# Side-chain swaps in an antibody Fv against an OsmC family peroxiredoxin

The target, a Planococcaceae OsmC family peroxiredoxin (residues unprefixed): MKFTMKEEGYDVTTAFGTIPVNGNEETGFKPGELLVASIVVCSASVLRKVLEKMRMPADEVLVDVRSVERDEENGNRFSSIHFHLTIIGDAVKEERLEKAVEVATKNCAMIQTVKDVIDIQKTYEWQPSKKD

The starting Fv (heavy chain H:, light chain L:, each numbered sequentially): VH: EVQLQQSGPELVQPGASVKISCKTSGYSLTYEIIHWVKQSHGKSLEWIGGIETDTGKTSYKQSFKDKATLTVDKSSSTAYMELNSLTSEDSAVYYCATDQFGYWGQGTLVTVSA VL: DILLTQSPAILSVSPGERVSFSCRASQSVRKQFHWFQQRINGSPRLLIEYANRLVSGIPSRFSGSGSGTDFTLTINSVESEDIADYYCQQLYSSSPTFGSGTKLEIK

In silico complex, binder last:
Amino acid sequence: MKFTMKEEGYDVTTAFGTIPVNGNEETGFKPGELLVASIVVCSASVLRKVLEKMRMPADEVLVDVRSVERDEENGNRFSSIHFHLTIIGDAVKEERLEKAVEVATKNCAMIQTVKDVIDIQKTYEWQPSKKD
Amino acid sequence: EVQLQQSGPELVQPGASVKISCKTSGYSLTYEIIHWVKQSHGKSLEWIGGIETDTGKTSYKQSFKDKATLTVDKSSSTAYMELNSLTSEDSAVYYCATDQFGYWGQGTLVTVSA
Amino acid sequence: DILLTQSPAILSVSPGERVSFSCRASQSVRKQFHWFQQRINGSPRLLIEYANRLVSGIPSRFSGSGSGTDFTLTINSVESEDIADYYCQQLYSSSPTFGSGTKLEIK
């Protein structure tokens, strides 16, 4: 990775591309939001793979971040993140979702990296295919 | 490649018990359900029950609750079905199958002599 | 238990013909519904999952349709290797059930 100092924050260059990162949301991506996004996208992506391996492929997996809490006494670090998963599809058996989410959590590198510091709260629900 | 290898055919006397094995391989996910299915000669397929391979949690069709016992040995990735108090009505081919019946074993013929 | 009624019991067709298998459920199973092929002395093989999804490795001449209670398996041009018994299955309830099967014969 390469980092270029800007007037506000840094440009971060990866193999895929360059993104501006700074505390001003009008000119860049906030570091805190990138951390939350990395956790959520990792978790949802692993869940999709787990569902496929369980032969329960979802039509969609929607994600909604419900709350983000901070610990003011420890540098305003994240203390908890709650996100909600909506799993859509007739191939998905609702009674198997608890297991799928459990397996996905154990196999999500971002969640495992932060689990001893950030309380990750996951909730989920199932919906049938909307085109039926 | 997912493979299910079942134990060989059994010829047994009425009243005996038999234990059929189903060894799974070819997949690194540590969790699945193994289902068991009966096919009597000239008849349709009948679901017996299923077992969760990582916890040993079972479910049974009501008519098989007192006939079949499902177990799993996690260290060998092998599921087992024990059939007790065998009668001629238990003579069938028995299959194991993976989650959502995606993959099936080769079948185990059980013959209960008259 | 959800009863699956397959019809007809036997289909006899010539090579290259289009053939359809029917299965009706006693109550809605949405798309929690599979089709299997079983050749003589063979194990069941999954052909169509979730009513209409062709399983990887199955020839494209096989297709499935339906939702709820009425389901159809179609072979658009029958080949000699398609001689087999065909079973439908519902997985909607906690106790999956199978139809009684349809035997496909080639004239």

All structures and binding effects here are computed, not measured.

## Step 1

H:Asp99 in CDR-H3 salt-bridges Arg96, and the backbone of L:Leu91 in CDR-L3 hydrogen-bonds to Lys93. How would H:p.Asp99Ser with L:p.Leu91Val change engagement?

Predicted engagement weakens greatly, and no reliable pose emerges. Serine cannot balance Arg96's charge, a plausible but unisolated cause. The starting design remains the reference.

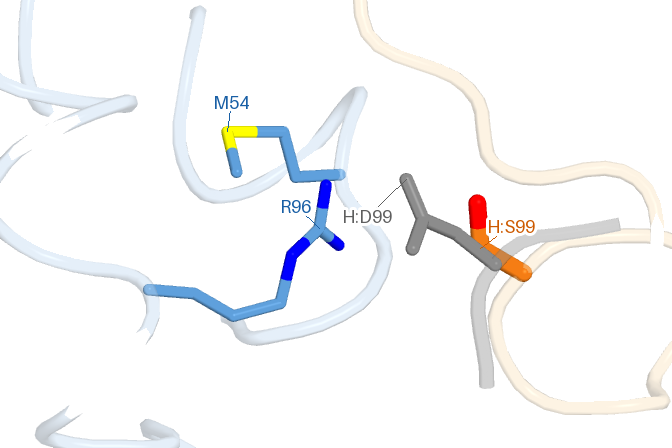
H:p.Asp99Ser near Met54 and Arg96, with the old side chain gray, the new orange and target residues blue. Throughout, dashed lines are the polar contacts of just the one model drawn; some don't hold up in repeat predictions, and the text doesn't count them.

## Step 2

L:Tyr50 in CDR-L2 rests on Ala91 and hydrogen-bonds to the Arg55 and Ala91 backbones. What follows from L:p.Tyr50Trp?

Probably much stronger engagement, and this becomes the reference. Tryptophan gives up the Ala91 hydrogen bond, keeps the other contacts and reaches Lys93, while L:Gln32 gains a bond to Val92's backbone. The broader ring seems to cover this loop better.

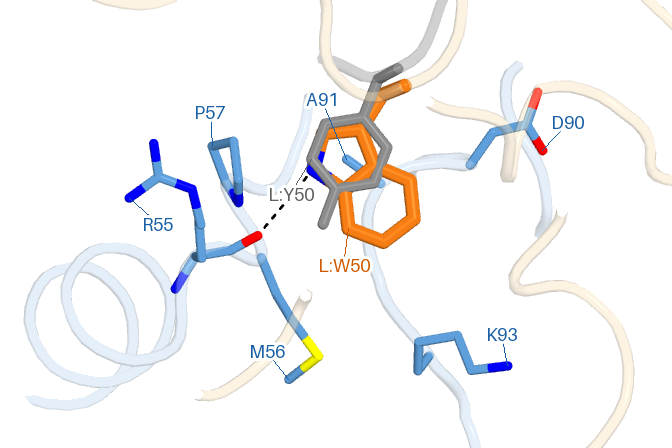
L:p.Tyr50Trp among Arg55, Ala91 and Lys93.

## Step 3

H:Gln100 in CDR-H3 lies against Arg55 and Met56, and L:Lys31 in CDR-L1 against Asp90. How would a binder carrying H:p.Gln100Glu and L:p.Lys31Tyr fare?

Likely far worse than the reference, with no trustworthy placement. Burying a carboxylate or removing a positive charge beside Asp90 could each be costly.

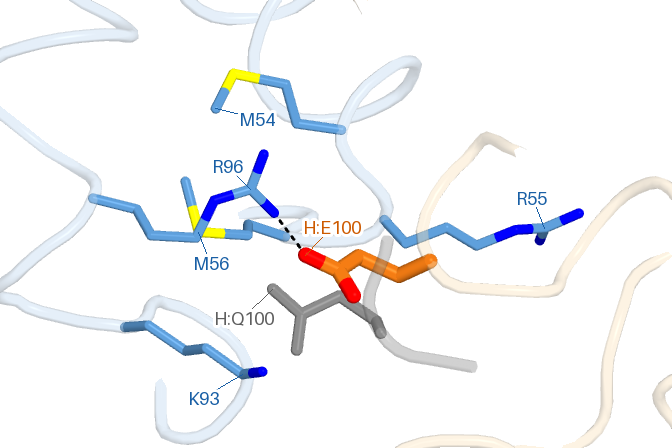
H:p.Gln100Glu beside Arg55 and Met56.

## Step 4

L:Arg30 in CDR-L1 salt-bridges Asp90 and touches Pro128, while H:Gln100 meets Arg55 and Met56. How would H:p.Gln100Ser with L:p.Arg30Lys affect engagement?

It is predicted to fall sharply, leaving the pose uncertain. Serine has less reach and lysine lacks arginine's flat, branched tip, so either might loosen the fit.

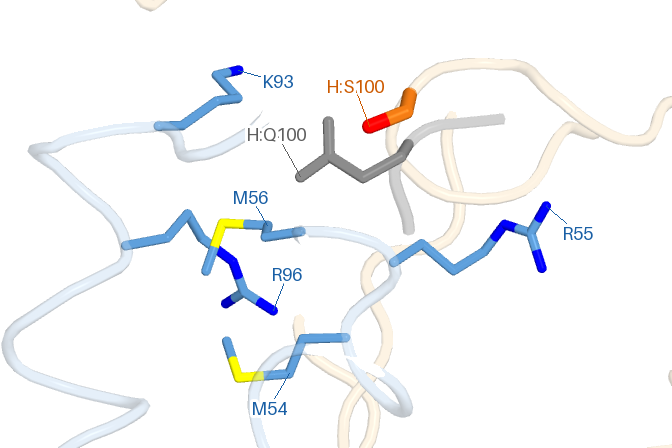
H:p.Gln100Ser beside Arg55 and Met56.

## Step 5

With H:Asp99 paired to Arg96 and L:Leu91's backbone bonded to Lys93, what should H:p.Asp99Ala and L:p.Leu91Trp do?

Probably weaken engagement greatly. Tryptophan keeps the backbone bond and leans on Lys93, but alanine only grazes Arg55, and heavy-chain contacts with Val50, Lys53 and Met56 disappear. As in step 1, the missing salt bridge is a suspect.

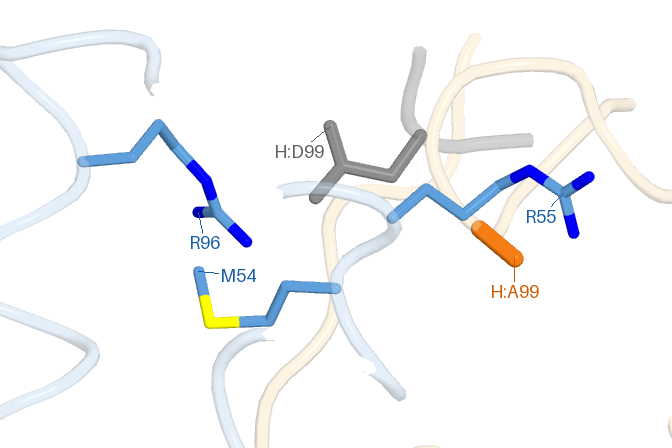
H:p.Asp99Ala near Arg55 and Arg96.

## Step 6

H:Tyr31 in CDR-H1 nestles against Val50, Met54, Lys99 and Val103, and its backbone bonds to Arg96. How would H:p.Tyr31Phe compare?

Likely on par with the reference, which stays. Of these contacts, phenylalanine loses only Val50, suggesting that this largely nonpolar helical patch needs the ring more than the hydroxyl.

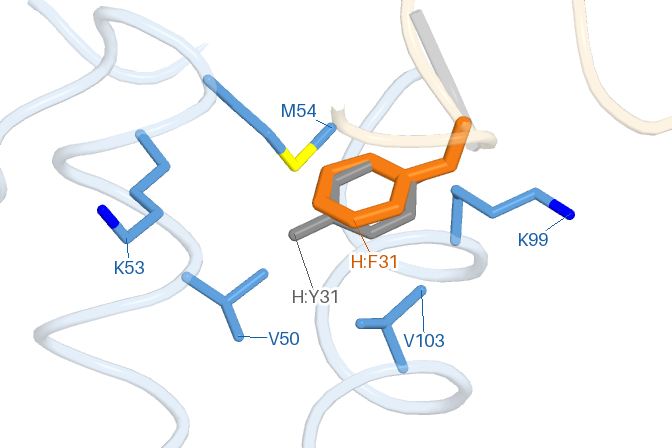
H:p.Tyr31Phe with Val50, Met54, Lys99 and Val103.

## Step 7

H:Gly102 in CDR-H3 brushes Arg55, and L:Arg30 engages Asp90 and Pro128. How would H:p.Gly102Asn with L:p.Arg30Asn change engagement?

Predicted engagement drops steeply. H:Asn102 makes no lasting contact, and L:Asn30 lies against Trp126 and Pro128 without the Asp90 salt bridge. L:Lys31 picks up Lys131 and Asp132, but H:Tyr31 trades Val50 and Lys99 for Lys53. The lost charge pair or glycine's lost flexibility may be responsible.

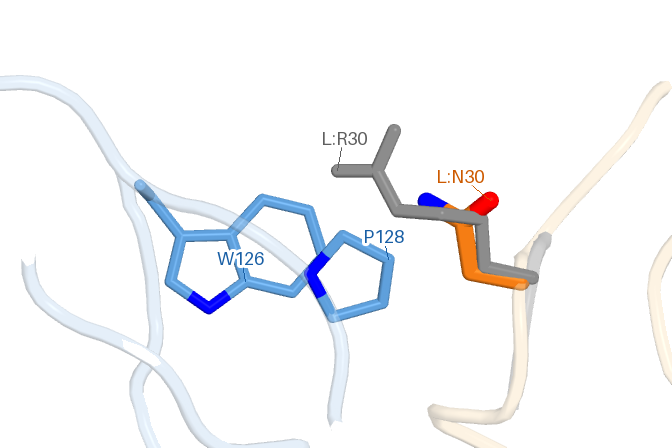
L:p.Arg30Asn near Trp126 and Pro128, with the old binder laid onto the new pose.

## Step 8

H:Asp99 salt-bridges Arg96, and framework residue L:Glu49 salt-bridges Arg55. What is the consequence of H:p.Asp99Glu with L:p.Glu49Tyr?

Probably weaker engagement. H:Glu99 keeps its bridge and adds Met54, whereas L:Tyr49 merely lies against Arg55. Losing that charge pair is a likely cost, though the longer acid may contribute.

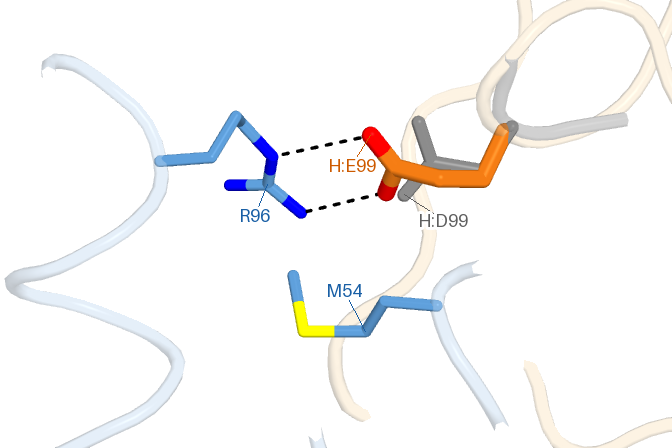
H:p.Asp99Glu beside Met54 and Arg96.

## Step 9

H:Asp99 holds Arg96, and neighbouring H:Gln100 contacts Arg55 and Met56. How would the binder fare with H:p.Asp99Glu and H:p.Gln100Tyr?

Likely far worse than the reference, with no dependable pose. Enlarging adjacent side chains may crowd CDR-H3.

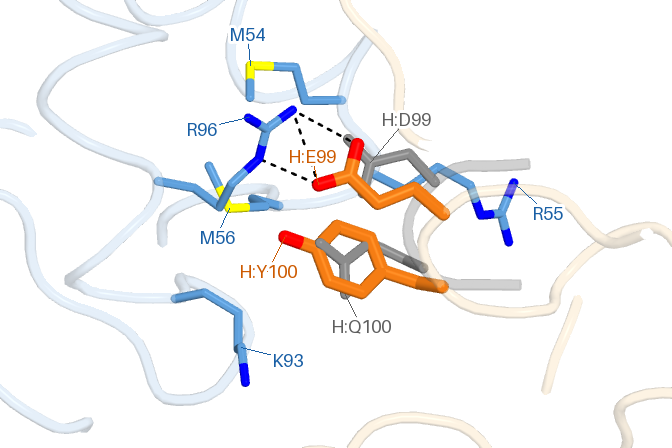
H:p.Gln100Tyr and H:p.Asp99Glu near Arg55, Met56 and Arg96.

## Step 10

H:Glu52 in CDR-H2 skims Arg96 and Lys99, while L:Trp50 bonds to Arg55's backbone and covers Ala91 and Lys93. How would H:p.Glu52Asp with L:p.Trp50Tyr alter engagement?

It is predicted to weaken greatly. H:Asp52 skims only Arg96, and tyrosine regains the Ala91 hydrogen bond but leaves Lys93. CDR-L1 also loses packing against Asp90 and Pro128. Undoing step 2 probably explains much of the decline.

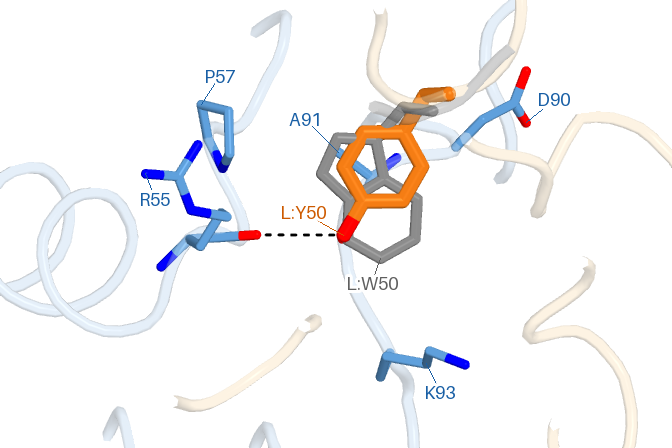
L:p.Trp50Tyr among Arg55, Ala91 and Lys93.

## Step 11

H:Thr30 in CDR-H1 has no stable contact, and L:Leu91 meets Lys93 through its backbone. What follows from H:p.Thr30Asp with L:p.Leu91Ile?

Probably stronger engagement, and both swaps enter the reference. H:Asp30 grazes Lys99, and isoleucine preserves the backbone bond. H:Tyr31 gains Lys53, L:Trp50 gains Asp90 and L:Arg53 gains Pro57, though H:Gln100 loses Met56. An acid near lysines or a subtle reseating could help, but neither swap is tested alone.

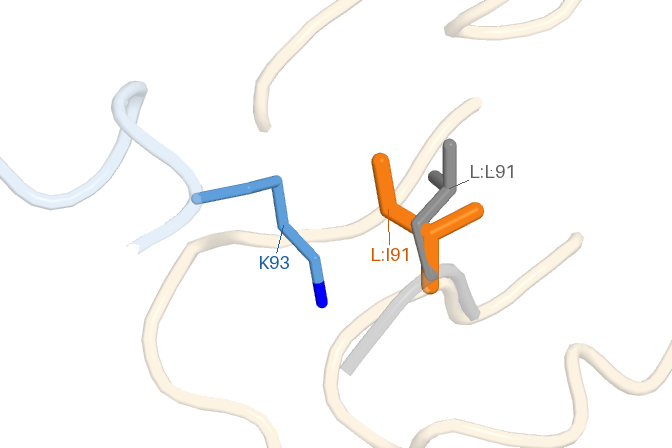
L:p.Leu91Ile beside Lys93.

## Step 12

L:Lys31 sits against Asp90. How would a binder with L:p.Lys31Arg fare?

Likely level with the reference, which is retained. Arginine makes the same contact, so either long, positive side chain appears to suit this acidic spot.

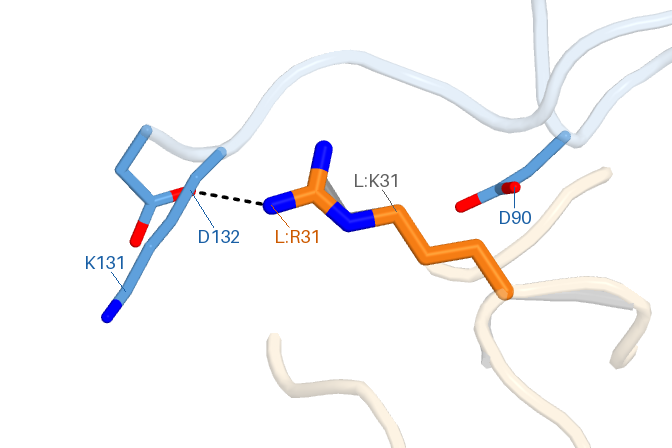
L:p.Lys31Arg near Asp90, Lys131 and Asp132.

## Step 13

H:Tyr31 contacts Lys53, Met54, Lys99 and Val103 and bonds to Arg96 through its backbone, while H:Gly102 brushes Arg55. How would H:p.Tyr31Arg with H:p.Gly102Asp change engagement?

Predicted engagement collapses, with no credible pose. Arginine would bring positive charge to a lysine-flanked nonpolar patch, although replacing the glycine could also distort CDR-H3.

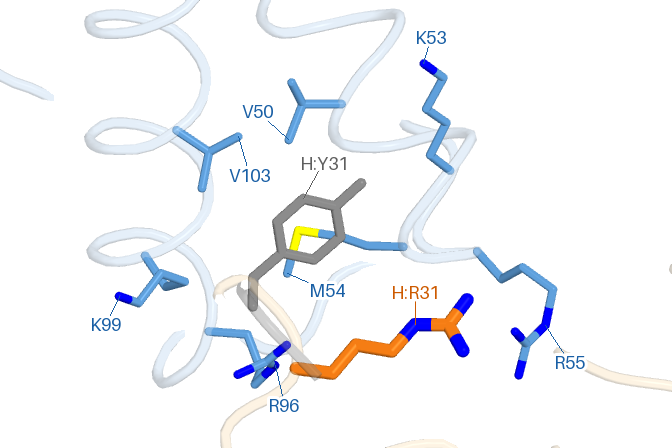
H:p.Tyr31Arg among Lys53, Met54, Lys99 and Val103.

## Step 14

L:Lys31 contacts Asp90. What should be expected of L:p.Lys31Trp?

Probably weaker engagement. Tryptophan spreads over Asp90, Lys130 and Asp132, and H:Asp30 gains a bridge to Lys106, but L:Arg30 shifts to Trp126, losing Pro128 and its Asp90 salt bridge. The bulky, neutral ring seems to displace a more valuable neighbour.

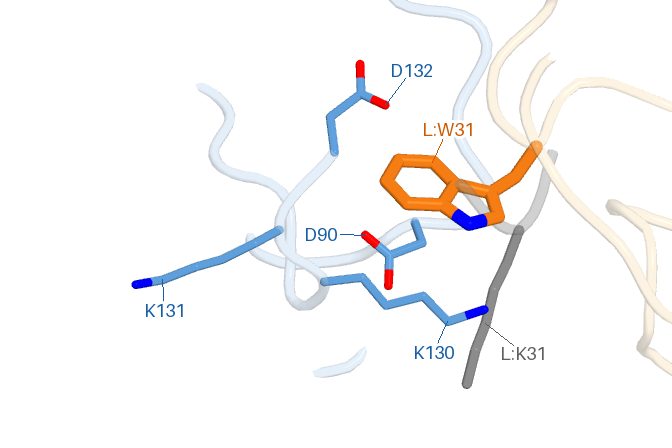
L:p.Lys31Trp with Asp90, Lys130 and Asp132.

## Step 15

In CDR-L2, L:Trp50 bonds to Arg55's backbone and covers Asp90, Ala91 and Lys93, while L:Arg53 touches Pro57 and salt-bridges Asp59. How would L:p.Trp50Met with L:p.Arg53Ile fare?

Likely far worse than the reference. Methionine retains only Ala91, which isoleucine scarcely reaches, and H:Tyr31 and L:Arg30 lose contacts too. These nonpolar replacements supply neither the hydrogen bond nor the charge, which plausibly explains the drop.

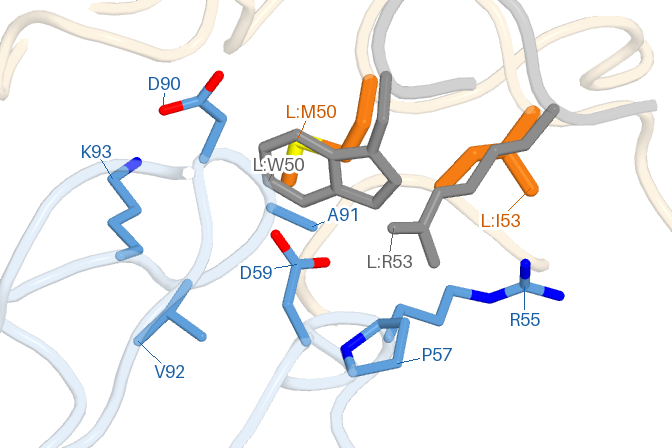
L:p.Trp50Met and L:p.Arg53Ile near Arg55, Pro57, Asp59 and Ala91.

## Step 16

In CDR-H1, H:Tyr27 makes no persistent contact and H:Ile33 rests on Arg96. How would H:p.Tyr27Leu with H:p.Ile33Phe change engagement?

It is predicted to strengthen, and both swaps are kept. Leucine likewise stays clear of the target, while phenylalanine lies against Arg96. H:Glu52 now salt-bridges Arg96 and contacts Lys99, and H:Gln100 recovers Met56. An aromatic face may help position the arginine, though leucine could act indirectly.

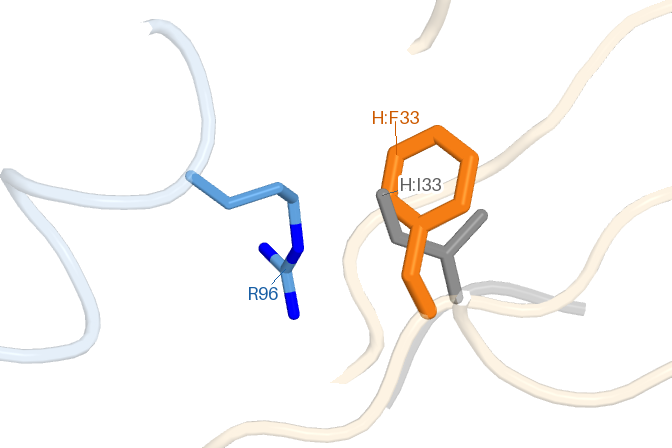
H:p.Ile33Phe against Arg96.

## What does this target want from a binder?

The best design carries H:p.Tyr27Leu, H:p.Thr30Asp, H:p.Ile33Phe, L:p.Tyr50Trp and L:p.Leu91Ile. It is predicted to engage far better than the start, with a confidently modelled interface.

Its sequence: VH: EVQLQQSGPELVQPGASVKISCKTSGLSLDYEFIHWVKQSHGKSLEWIGGIETDTGKTSYKQSFKDKATLTVDKSSSTAYMELNSLTSEDSAVYYCATDQFGYWGQGTLVTVSA VL: DILLTQSPAILSVSPGERVSFSCRASQSVRKQFHWFQQRINGSPRLLIEWANRLVSGIPSRFSGSGSGTDFTLTINSVESEDIADYYCQQIYSSSPTFGSGTKLEIK

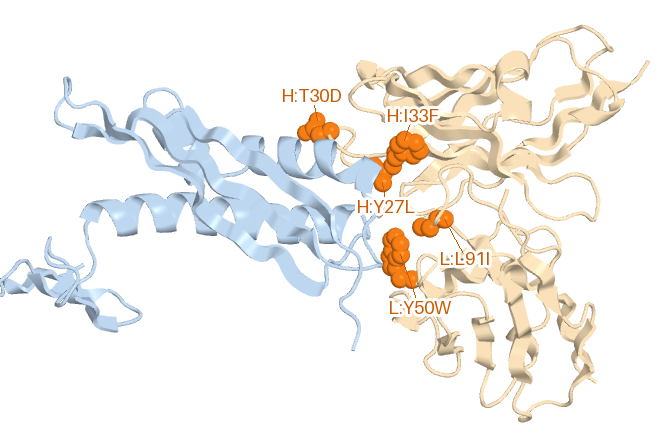
The final complex, with the target pale blue, the binder pale orange and side chains that differ from the start as orange spheres.

The predictions favor broad rings at key spots. The clearest case is L:Trp50, spanning Arg55 and the Asp90 to Lys93 loop. Tyrosine or phenylalanine suits H:31, against Met54 and Val103, and H:Phe33 on Arg96 belongs to a favorable pair.

They also favor complementary charges: H:Asp99 and H:Glu52 at Arg96, H:Asp54 at Lys99, L:Glu49 at Arg55, L:Arg30 at Asp90 and L:Arg53 at Asp59. L:31 accepts lysine or arginine. Around Lys93, the model uses hydrogen bonds from L:Gln32 and the backbones of L:Ile91 and L:Tyr92.

They argue against a bulky ring at L:31, a smaller side chain at L:50 and broken salt bridges. Replacing H:Gln100 or H:Gly102 also looks risky, though, as with the bridging residues, that evidence comes from paired swaps.